# Substitutions in an antibody Fv designed against UPF0235 protein G5V57_10180

The target was UPF0235 protein G5V57_10180, from Alphaproteobacteria.

Target sequence (residues written without a prefix): MSPLPFRPEAQGGSLFLRVTPKSARAGLAGLFHGADGKVSLQVKVTAQPEKGKANEAVIDLLSEYLGLPRKAFTLTAGETSRLKTVHIAGDPTAIEQTLTHLIQGQTP

Starting Fv (heavy chain H: and light chain L:, each numbered sequentially): VH: EVQLLESGGGLVQPGGSLRLSCAASGFTFSFYAMGWVRQAPGKGLEWVSSIMGLLGYTYYADSVKGRFTISRDNSKNTLYLQMNSLRAEDTAVYYCAKKYTGFGKNFLDYWGQGTLVTVSS VL: DIQMTQSPSSLSASVGDRVTITCRASQYSYVPGNWYQQKPGKAPKLLIYSASSLQSGVPSRFSGSGSGTDFTLTISSLQPEDFATYYCQQNRNQRITFGQGTKVEIK

The two are predicted to dock like this:
Amino acid sequence: MSPLPFRPEAQGGSLFLRVTPKSARAGLAGLFHGADGKVSLQVKVTAQPEKGKANEAVIDLLSEYLGLPRKAFTLTAGETSRLKTVHIAGDPTAIEQTLTHLIQGQTP
Amino acid sequence: EVQLLESGGGLVQPGGSLRLSCAASGFTFSFYAMGWVRQAPGKGLEWVSSIMGLLGYTYYADSVKGRFTISRDNSKNTLYLQMNSLRAEDTAVYYCAKKYTGFGKNFLDYWGQGTLVTVSS
Amino acid sequence: DIQMTQSPSSLSASVGDRVTITCRASQYSYVPGNWYQQKPGKAPKLLIYSASSLQSGVPSRFSGSGSGTDFTLTISSLQPEDFATYYCQQNRNQRITFGQGTKVEIK
Repeated sequence: MSPLPFRPEAQGGSLFLRVTPKSARAGLAGLFHGADGKVSLQVKVTAQPEKGKANEAVIDLLSEYLGLPRKAFTLTAGETSRLKTVHIAGDPTAIEQTLTHLIQGQTP
Repeated sequence: EVQLLESGGGLVQPGGSLRLSCAASGFTFSFYAMGWVRQAPGKGLEWVSSIMGLLGYTYYADSVKGRFTISRDNSKNTLYLQMNSLRAEDTAVYYCAKKYTGFGKNFLDYWGQGTLVTVSS
Repeated sequence: DIQMTQSPSSLSASVGDRVTITCRASQYSYVPGNWYQQKPGKAPKLLIYSASSLQSGVPSRFSGSGSGTDFTLTISSLQPEDFATYYCQQNRNQRITFGQGTKVEIK
């Protein structure tokens, strides 16, 4: 099992993303292992790369797939970069378990 | 095999209350979001409410907000819908449904057979 | 909330006909929509997910297409077991919306 791109904190945690705008299909695309040893969650969005559109699309996808309201998600780094950090508010253990289940692609 | 079995439907007067249950088996219940979808006689499908898995957030259709409460007991693999202040327009078959979420996927993959709620004087 | 408008509301067709059902969402969602089939007295069944992907066990005569706010379900050659009501569905802000349904009847 690969390590999660998630750093738990007292009231949530930071999720590390690699975002591809203007994709044919939106969705989560597994883990990216960078040359520096860092792991990111790959996210594809159909939105244009222009100001804020890709960031809005990323938050919408995370909100829908994790089942958390949009306000639980805050972009904390990488506003203009494909490498983004999003803070997720909530129980860090429940967030981590939910991410693990989602990334493993659990079947019904 | 995934199975969902609703119970608790019946006849109730306007203003009354009813509690629906959905017994789930064949999957790790606590990990999956669950929902209620209703269908009035001769009408289409209407989403009522959802409850998330481990994170536990709840969401409601505007038509039921404030009157209905969705809940779950993960130790009993059971989903509930508490329906208060019932109205004639709440008359429907109520389906329990399991949500599947994964890479590019977000749909209701398993449904129960439904339980009928009739709100009538 | 998103509104999903299906067209037509009902249709009559013969076995072997090509059937097309359309669905329009009132607002864009970054999460693609789905299609369900419902036969009388039974719960709905998933047919198409993510606009165009066929659920396991669904015959290849069913196909889906579309993006953004416009989605289409096509049955290339209607069979007797395809007489049912079809619903499109979309997710947005954790809320689920179904189209009003399209009843497909035998001519």

All structures and effects described here came from computation, not from experiment.

## Trial 1: L:P32L

With L:P32L in CDR-L1, the design was predicted to bind about as well as the starting Fv, which remained the parent. Neither proline nor leucine made a steady target contact. Nearby, L:Tyr30 gained packing against Ala26 and Leu61 and a hydrogen bond to the Ala57 backbone. Meanwhile, the H:Lys99 salt bridge to Glu64 was lost, along with packing of L:Asn91 on Glu64 and H:Phe103 on Ala29. These shifts may have offset each other.

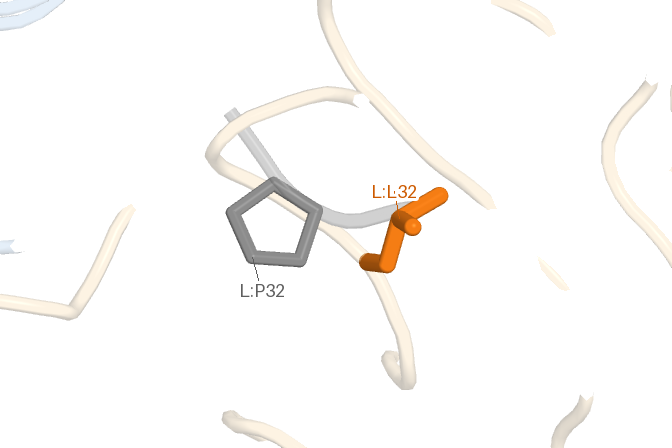
L:P32L, with the old side chain in gray and the new in orange; target residues are blue in the close-ups, but none is near enough to appear here. Dashes in these pictures mark polar contacts in a single prediction; some don't hold up in repeat predictions, and the text doesn't count them.

## Trial 2: H:N106S

H:N106S, in CDR-H3, was computed to be neutral and was not kept. The asparagine had hydrogen-bonded to Glu64 and packed against Tyr65, neighbors on a target helix. The shorter serine only grazed Glu64, and H:Phe103 lost touch with Ala29. That this cost nothing evident suggested the asparagine had contributed little, perhaps because a polar group must give up water to form its hydrogen bond.

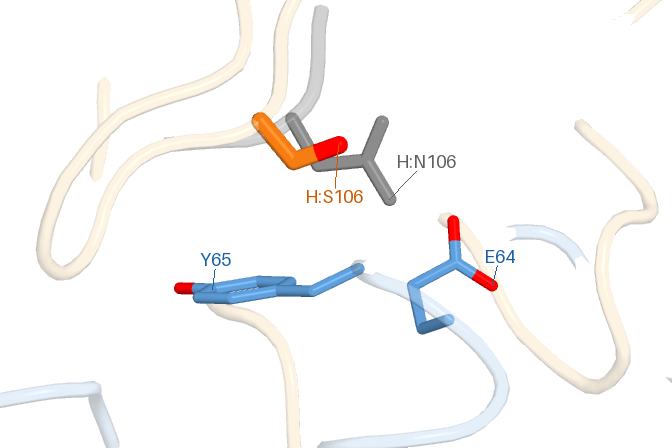
H:N106S beside Glu64 and Tyr65.

## Trial 3: H:N106I

The H:N106I variant was predicted to bind better, and it became the parent. Isoleucine gave up the hydrogen bond to Glu64 and instead packed against both Glu64 and Tyr65. L:Tyr30 gained contact with Ala26, while the H:Lys99 salt bridge to Glu64 disappeared.

A glutamate has a nonpolar stem beneath its charge, and next to a tyrosine ring that stem can form a small hydrophobic surface. Covering this surface was probably worth more than the polar interactions that were lost.

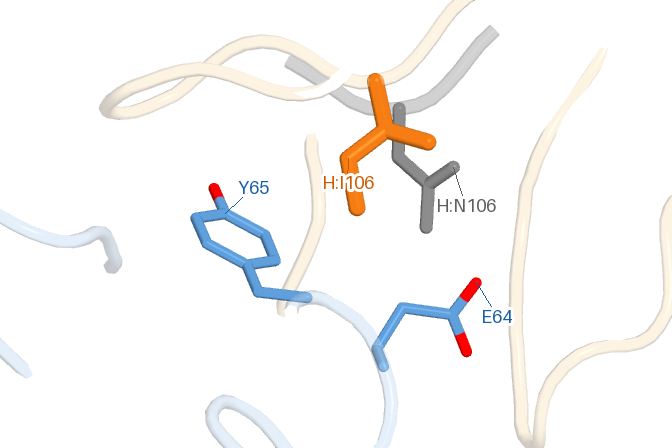
H:N106I beside Glu64 and Tyr65.

## Trial 4: H:L55I

Predicted binding was essentially unchanged by H:L55I in CDR-H2, so the leucine stayed. Both isomers packed against Leu68, in a target loop, and Ala94, Ile95 and Thr98, on a helix. This largely nonpolar patch seemed indifferent to where the side chain branched.

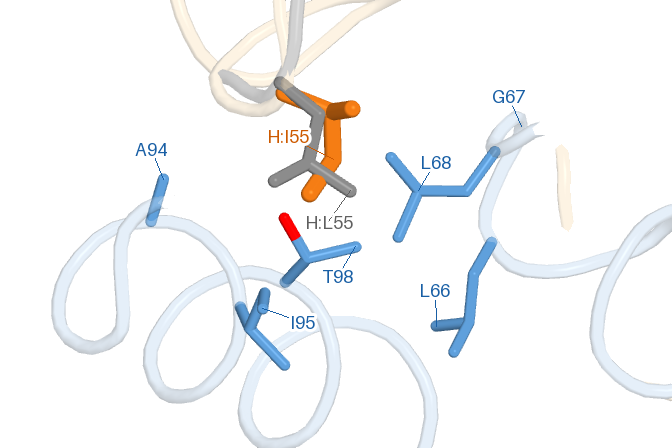
H:L55I with Leu68, Ala94, Ile95 and Thr98.

## Trial 5: H:D109S

H:D109S, at the end of CDR-H3, made no appreciable computed difference and was set aside. The aspartate had no steady target contact, and serine merely brushed Pro108, the target's terminal residue. H:Tyr32 gained a hydrogen bond to Thr107, and H:Phe103 lost its contact with Ala29. The charge at this peripheral position appeared to matter little.

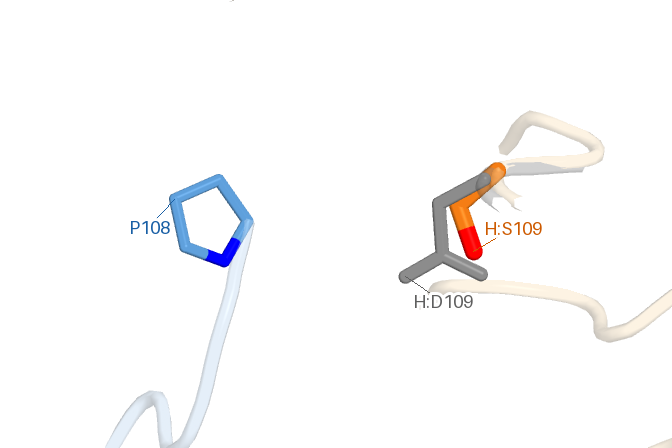
H:D109S near Pro108.

## Trial 6: H:F103L

H:F103L, in CDR-H3, was computed to be favorable and was carried forward alongside H:N106I. The phenylalanine had spread across Leu28, Ala29 and Gly30, along a target strand, and the helical residues Leu102 and Ile103. Leucine kept Leu28, Leu102 and Ile103 but let go of Ala29 and Gly30. Elsewhere, H:Tyr32 began to pack against Gln106, and L:Tyr28 lost a hydrogen bond to Thr46.

The substituted residue thus reached less of the target than before. A plausible reading was that a compact, flexible side chain fitted among these aliphatic residues more comfortably than a rigid ring, although the contacts alone did not establish this.

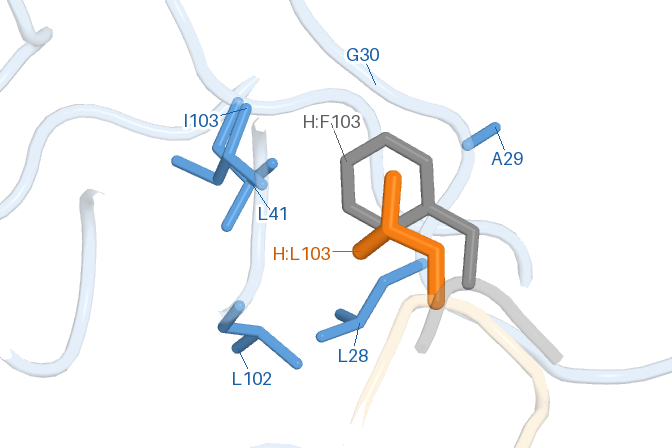
H:F103L with Leu28, Ala29, Gly30, Leu102 and Ile103.

## Trial 7: L:Q94G

The design carrying L:Q94G in CDR-L3 was predicted to bind worse, and the glutamine was retained. It had hydrogen-bonded to both the side chain and backbone of Ser63 and packed against Gly67, while its own backbone bonded to Glu64. Glycine kept only a glancing contact with Glu64, and H:Leu103 also lost its packing on Ile103.

The glutamine amide, able to donate and accept hydrogen bonds, seemed well suited to the polar groups near the end of this helix. Since the backbone bond vanished too, glycine may also have loosened the loop.

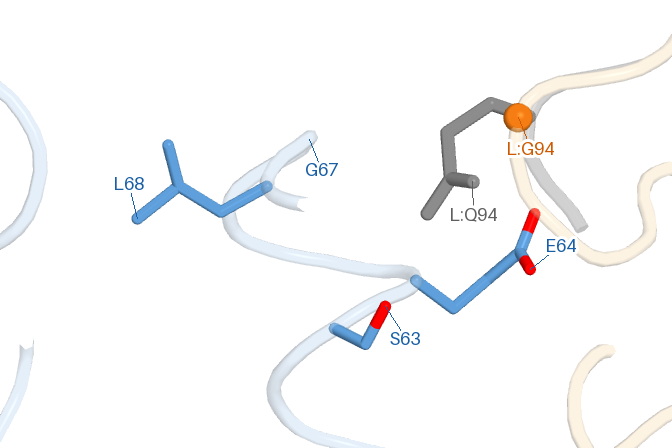
L:Q94G with Ser63, Glu64, Gly67 and Leu68.

## Trial 8: H:L55T

H:L55T left predicted binding about where it was, and the parent stood. Threonine still packed against Leu68 and Ala94 but no longer reached Ile95 or Thr98, and the contact between H:Leu103 and Ile103 was lost. Together with the isoleucine result, this suggested that the position tolerated several shapes and did not need to cover the whole patch.

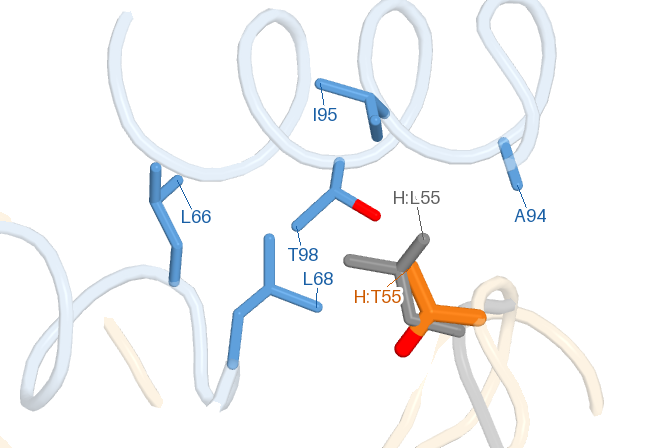
H:L55T with Leu68, Ala94, Ile95 and Thr98.

## Trial 9: H:I106V

H:I106V was computed to be strongly unfavorable, so the isoleucine stayed. Valine, shorter by a single carbon, still packed against Tyr65 but no longer against Glu64. Hydrophobicity alone was evidently insufficient, and the reach of isoleucine may have been needed for a snug fit. Even so, the penalty was larger than this modest change in contacts could explain.

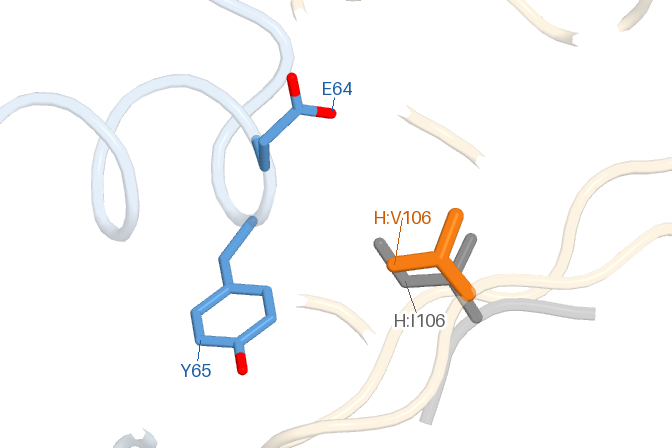
H:I106V beside Glu64 and Tyr65.

## Trial 10: L:Y28N

No real change in binding was predicted for L:Y28N in CDR-L1, and it was not adopted. The tyrosine, having lost its bond to Thr46 earlier, only skimmed Ala26 in this parent. Asparagine made no steady contact at all, so there had probably been little to lose.

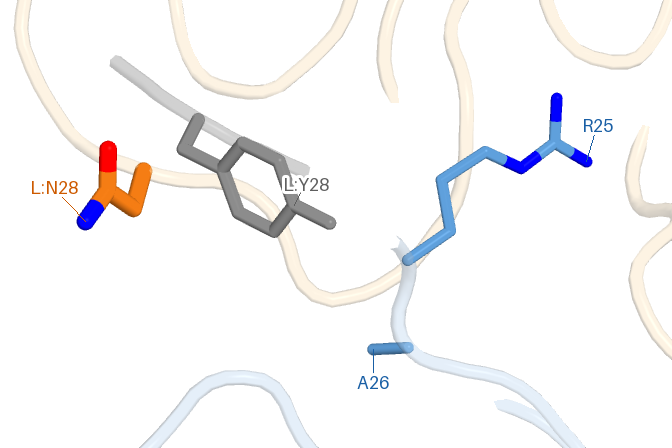
L:Y28N near Arg25 and Ala26.

## Trial 11: H:I106Y

With H:I106Y, the Fv was predicted to bind worse than the parent, which was kept. Despite its size, tyrosine made only marginal contact with Glu64 and Tyr65, where isoleucine had packed against both. H:Leu103 also came away from Leu102 and Ile103. The ring probably could not settle into the same space and disturbed the rest of CDR-H3. With both valine and tyrosine faring worse, the site appeared to select for a particular size and shape.

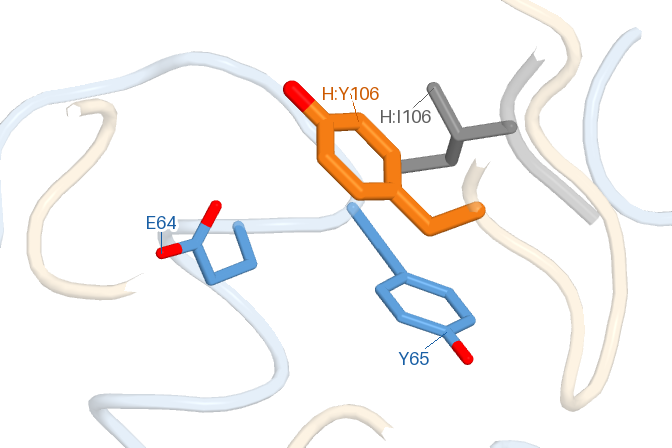
H:I106Y beside Glu64 and Tyr65.

## Trial 12: L:Y30N

The computed effect of L:Y30N in CDR-L1 was negligible, and the parent was unchanged. The tyrosine had packed against Ala26, Asp60 and Leu61, with a hydrogen bond from its backbone to Tyr65. Asparagine instead packed against Ala57 and Leu61 and hydrogen-bonded to Asp60, while L:Tyr28 regained its bond to Thr46. This mixed polar and nonpolar helix face seemed to accept either arrangement.

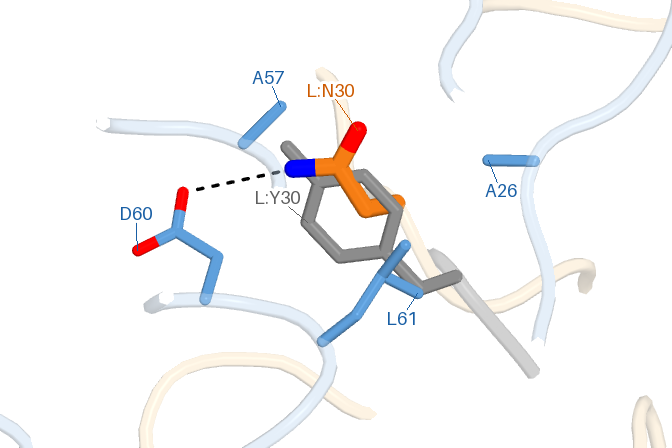
L:Y30N with Ala26, Ala57, Asp60 and Leu61.

## Trial 13: H:G102S

H:G102S, in CDR-H3, was computed to be neither favorable nor unfavorable and was not carried forward. Glycine and serine alike made only slight contact with Tyr65 and Leu102. The loop apparently had room for a small side chain here, but the hydroxyl found no target partner.

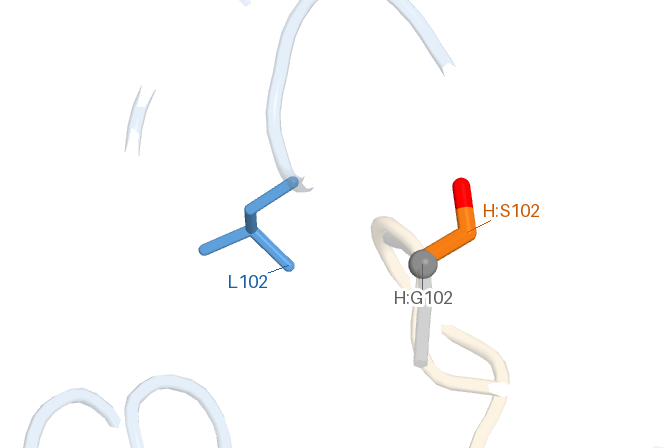
H:G102S near Leu102.

## Trial 14: H:Y100E

The H:Y100E variant was predicted to bind much like the parent and did not replace it. This CDR-H3 tyrosine had packed against Gln106 and hydrogen-bonded to its backbone, whereas glutamate made no steady contact. Packing was also lost between H:Phe31 and His101, H:Tyr32 and Gln106, and H:Leu103 and Leu102.

The contacts did not explain why so much could go with so little effect. Gln106 lay in the target's C-terminal tail, however, and holding a potentially mobile segment may have brought little net benefit.

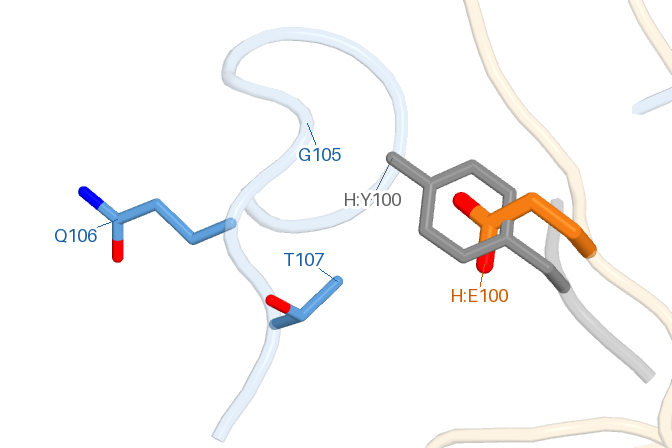
H:Y100E near Gly105, Gln106 and Thr107.

## Trial 15: L:Y30S

For L:Y30S, predicted binding stayed level, and the tyrosine was kept. Serine only grazed Ala26, Leu61 and Tyr65, without the packing or the backbone hydrogen bond of the tyrosine. It also lacked the bond that asparagine had made to Asp60. Since all three residues performed similarly, this side chain probably added little, however well placed the ring looked.

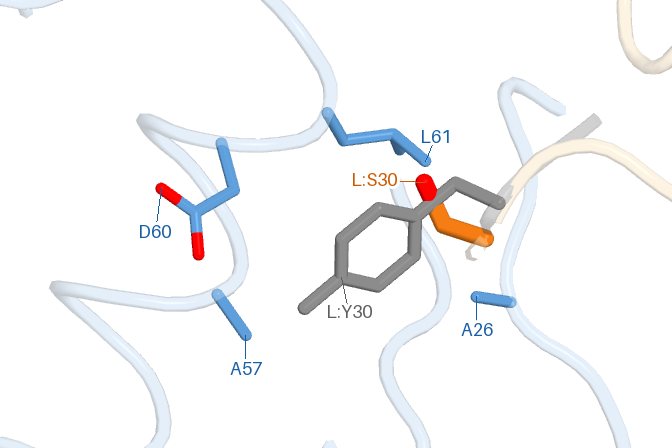
L:Y30S with Ala26, Ala57, Asp60 and Leu61.

## Trial 16: H:Y100S

H:Y100S was computed to have no appreciable effect, leaving the parent in place. Like glutamate, serine gave up the packing and hydrogen bond to Gln106 and made no steady contact of its own. Its neighbor H:Thr101 exchanged packing on Tyr65 for packing on His101. That charged and small polar replacements were both tolerated supported the idea that this grip on the tail was dispensable.

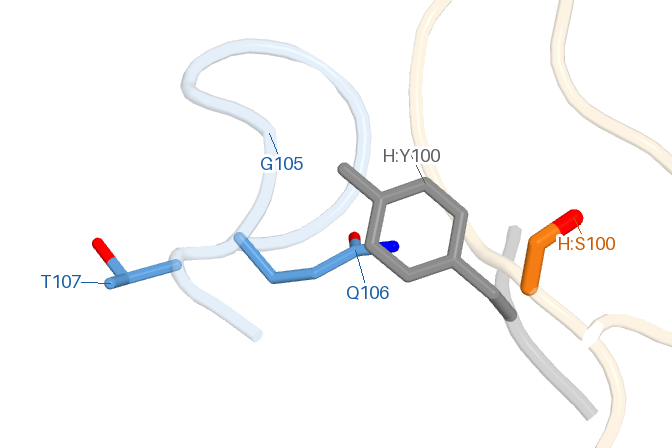
H:Y100S near Gly105, Gln106 and Thr107.

## Trial 17: H:Y57P

H:Y57P, in CDR-H2, was computed to be unfavorable and was discarded. The tyrosine had lain against Leu68 and Pro69 in a target loop. Proline kept only Leu68, and a new contact between H:Leu55 and Leu66 did not compensate. Aromatic rings often pack well against proline, so losing Pro69 may have been the cost. The new proline could also have strained the CDR backbone, and this trial could not separate the two effects.

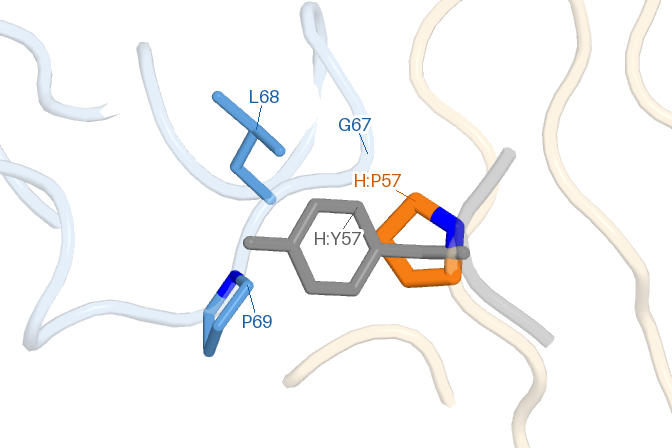
H:Y57P with Gly67, Leu68 and Pro69.

## Trial 18: L:N91D

Predicted binding was about the same with L:N91D in CDR-L3, and the asparagine stayed. Both residues were only in marginal contact with Glu64, perhaps too loosely for the added negative charge to matter. H:Ile106 lost its packing on Glu64 without an evident penalty, a further sign that this contact alone did not account for the valine result.

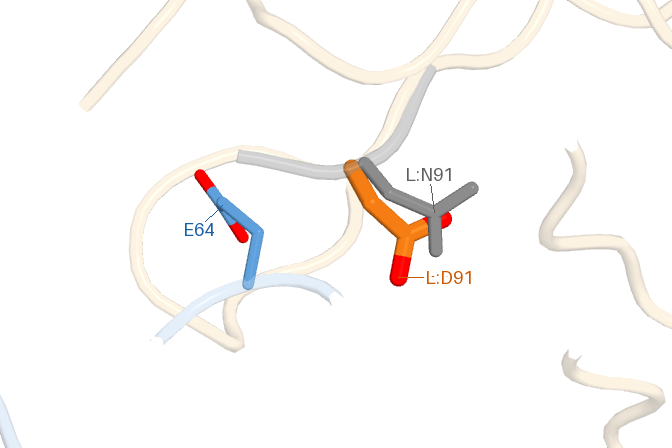
L:N91D near Glu64.

## The resulting design: H:N106I + H:F103L

The best design carried H:N106I + H:F103L, both in CDR-H3. It was predicted to bind far better than the starting Fv, and its interface was modelled with confidence.

Its sequence: VH: EVQLLESGGGLVQPGGSLRLSCAASGFTFSFYAMGWVRQAPGKGLEWVSSIMGLLGYTYYADSVKGRFTISRDNSKNTLYLQMNSLRAEDTAVYYCAKKYTGLGKIFLDYWGQGTLVTVSS VL: DIQMTQSPSSLSASVGDRVTITCRASQYSYVPGNWYQQKPGKAPKLLIYSASSLQSGVPSRFSGSGSGTDFTLTISSLQPEDFATYYCQQNRNQRITFGQGTKVEIK

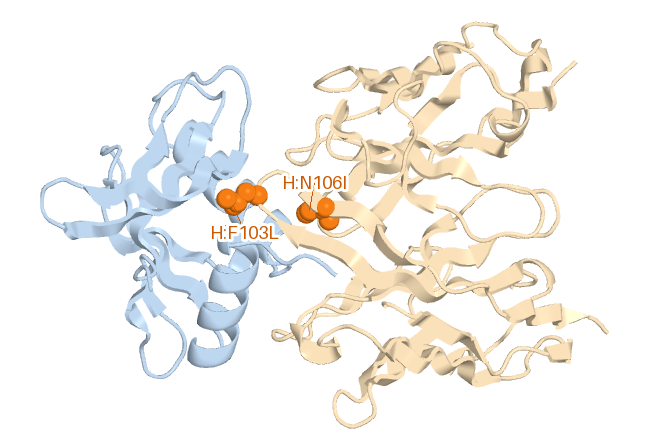
The whole complex, with the target in pale blue, the Fv in pale orange and the side chains that differ from the start as orange spheres.

## What the predictions favored for this target

The predictions favored well-fitted aliphatic side chains at two CDR-H3 positions. Against Glu64 and Tyr65, H:Ile106 outperformed asparagine, tyrosine and especially valine, and serine had only matched asparagine. Among Leu28, Leu102 and Ile103, H:Leu103 was preferred to the larger phenylalanine.

Two original residues also appeared to carry the interface: L:Gln94, with an amide that hydrogen-bonded to Ser63, and H:Tyr57, with a ring lying against Leu68 and Pro69. Each was tested with only one replacement, so other side chains might also serve.

The replacements tried at H:Leu55, H:Tyr100, H:Gly102, H:Asp109, L:Tyr28, L:Tyr30, L:Pro32 and L:Asn91 made little computed difference, even where visible contacts were lost. The changes to avoid, according to the predictions, were shortening H:Ile106 or making it aromatic, stripping L:Gln94 to glycine, and replacing H:Tyr57 with proline. Overall, they favored a close fit at the nonpolar sites over simply adding bulk or contacts.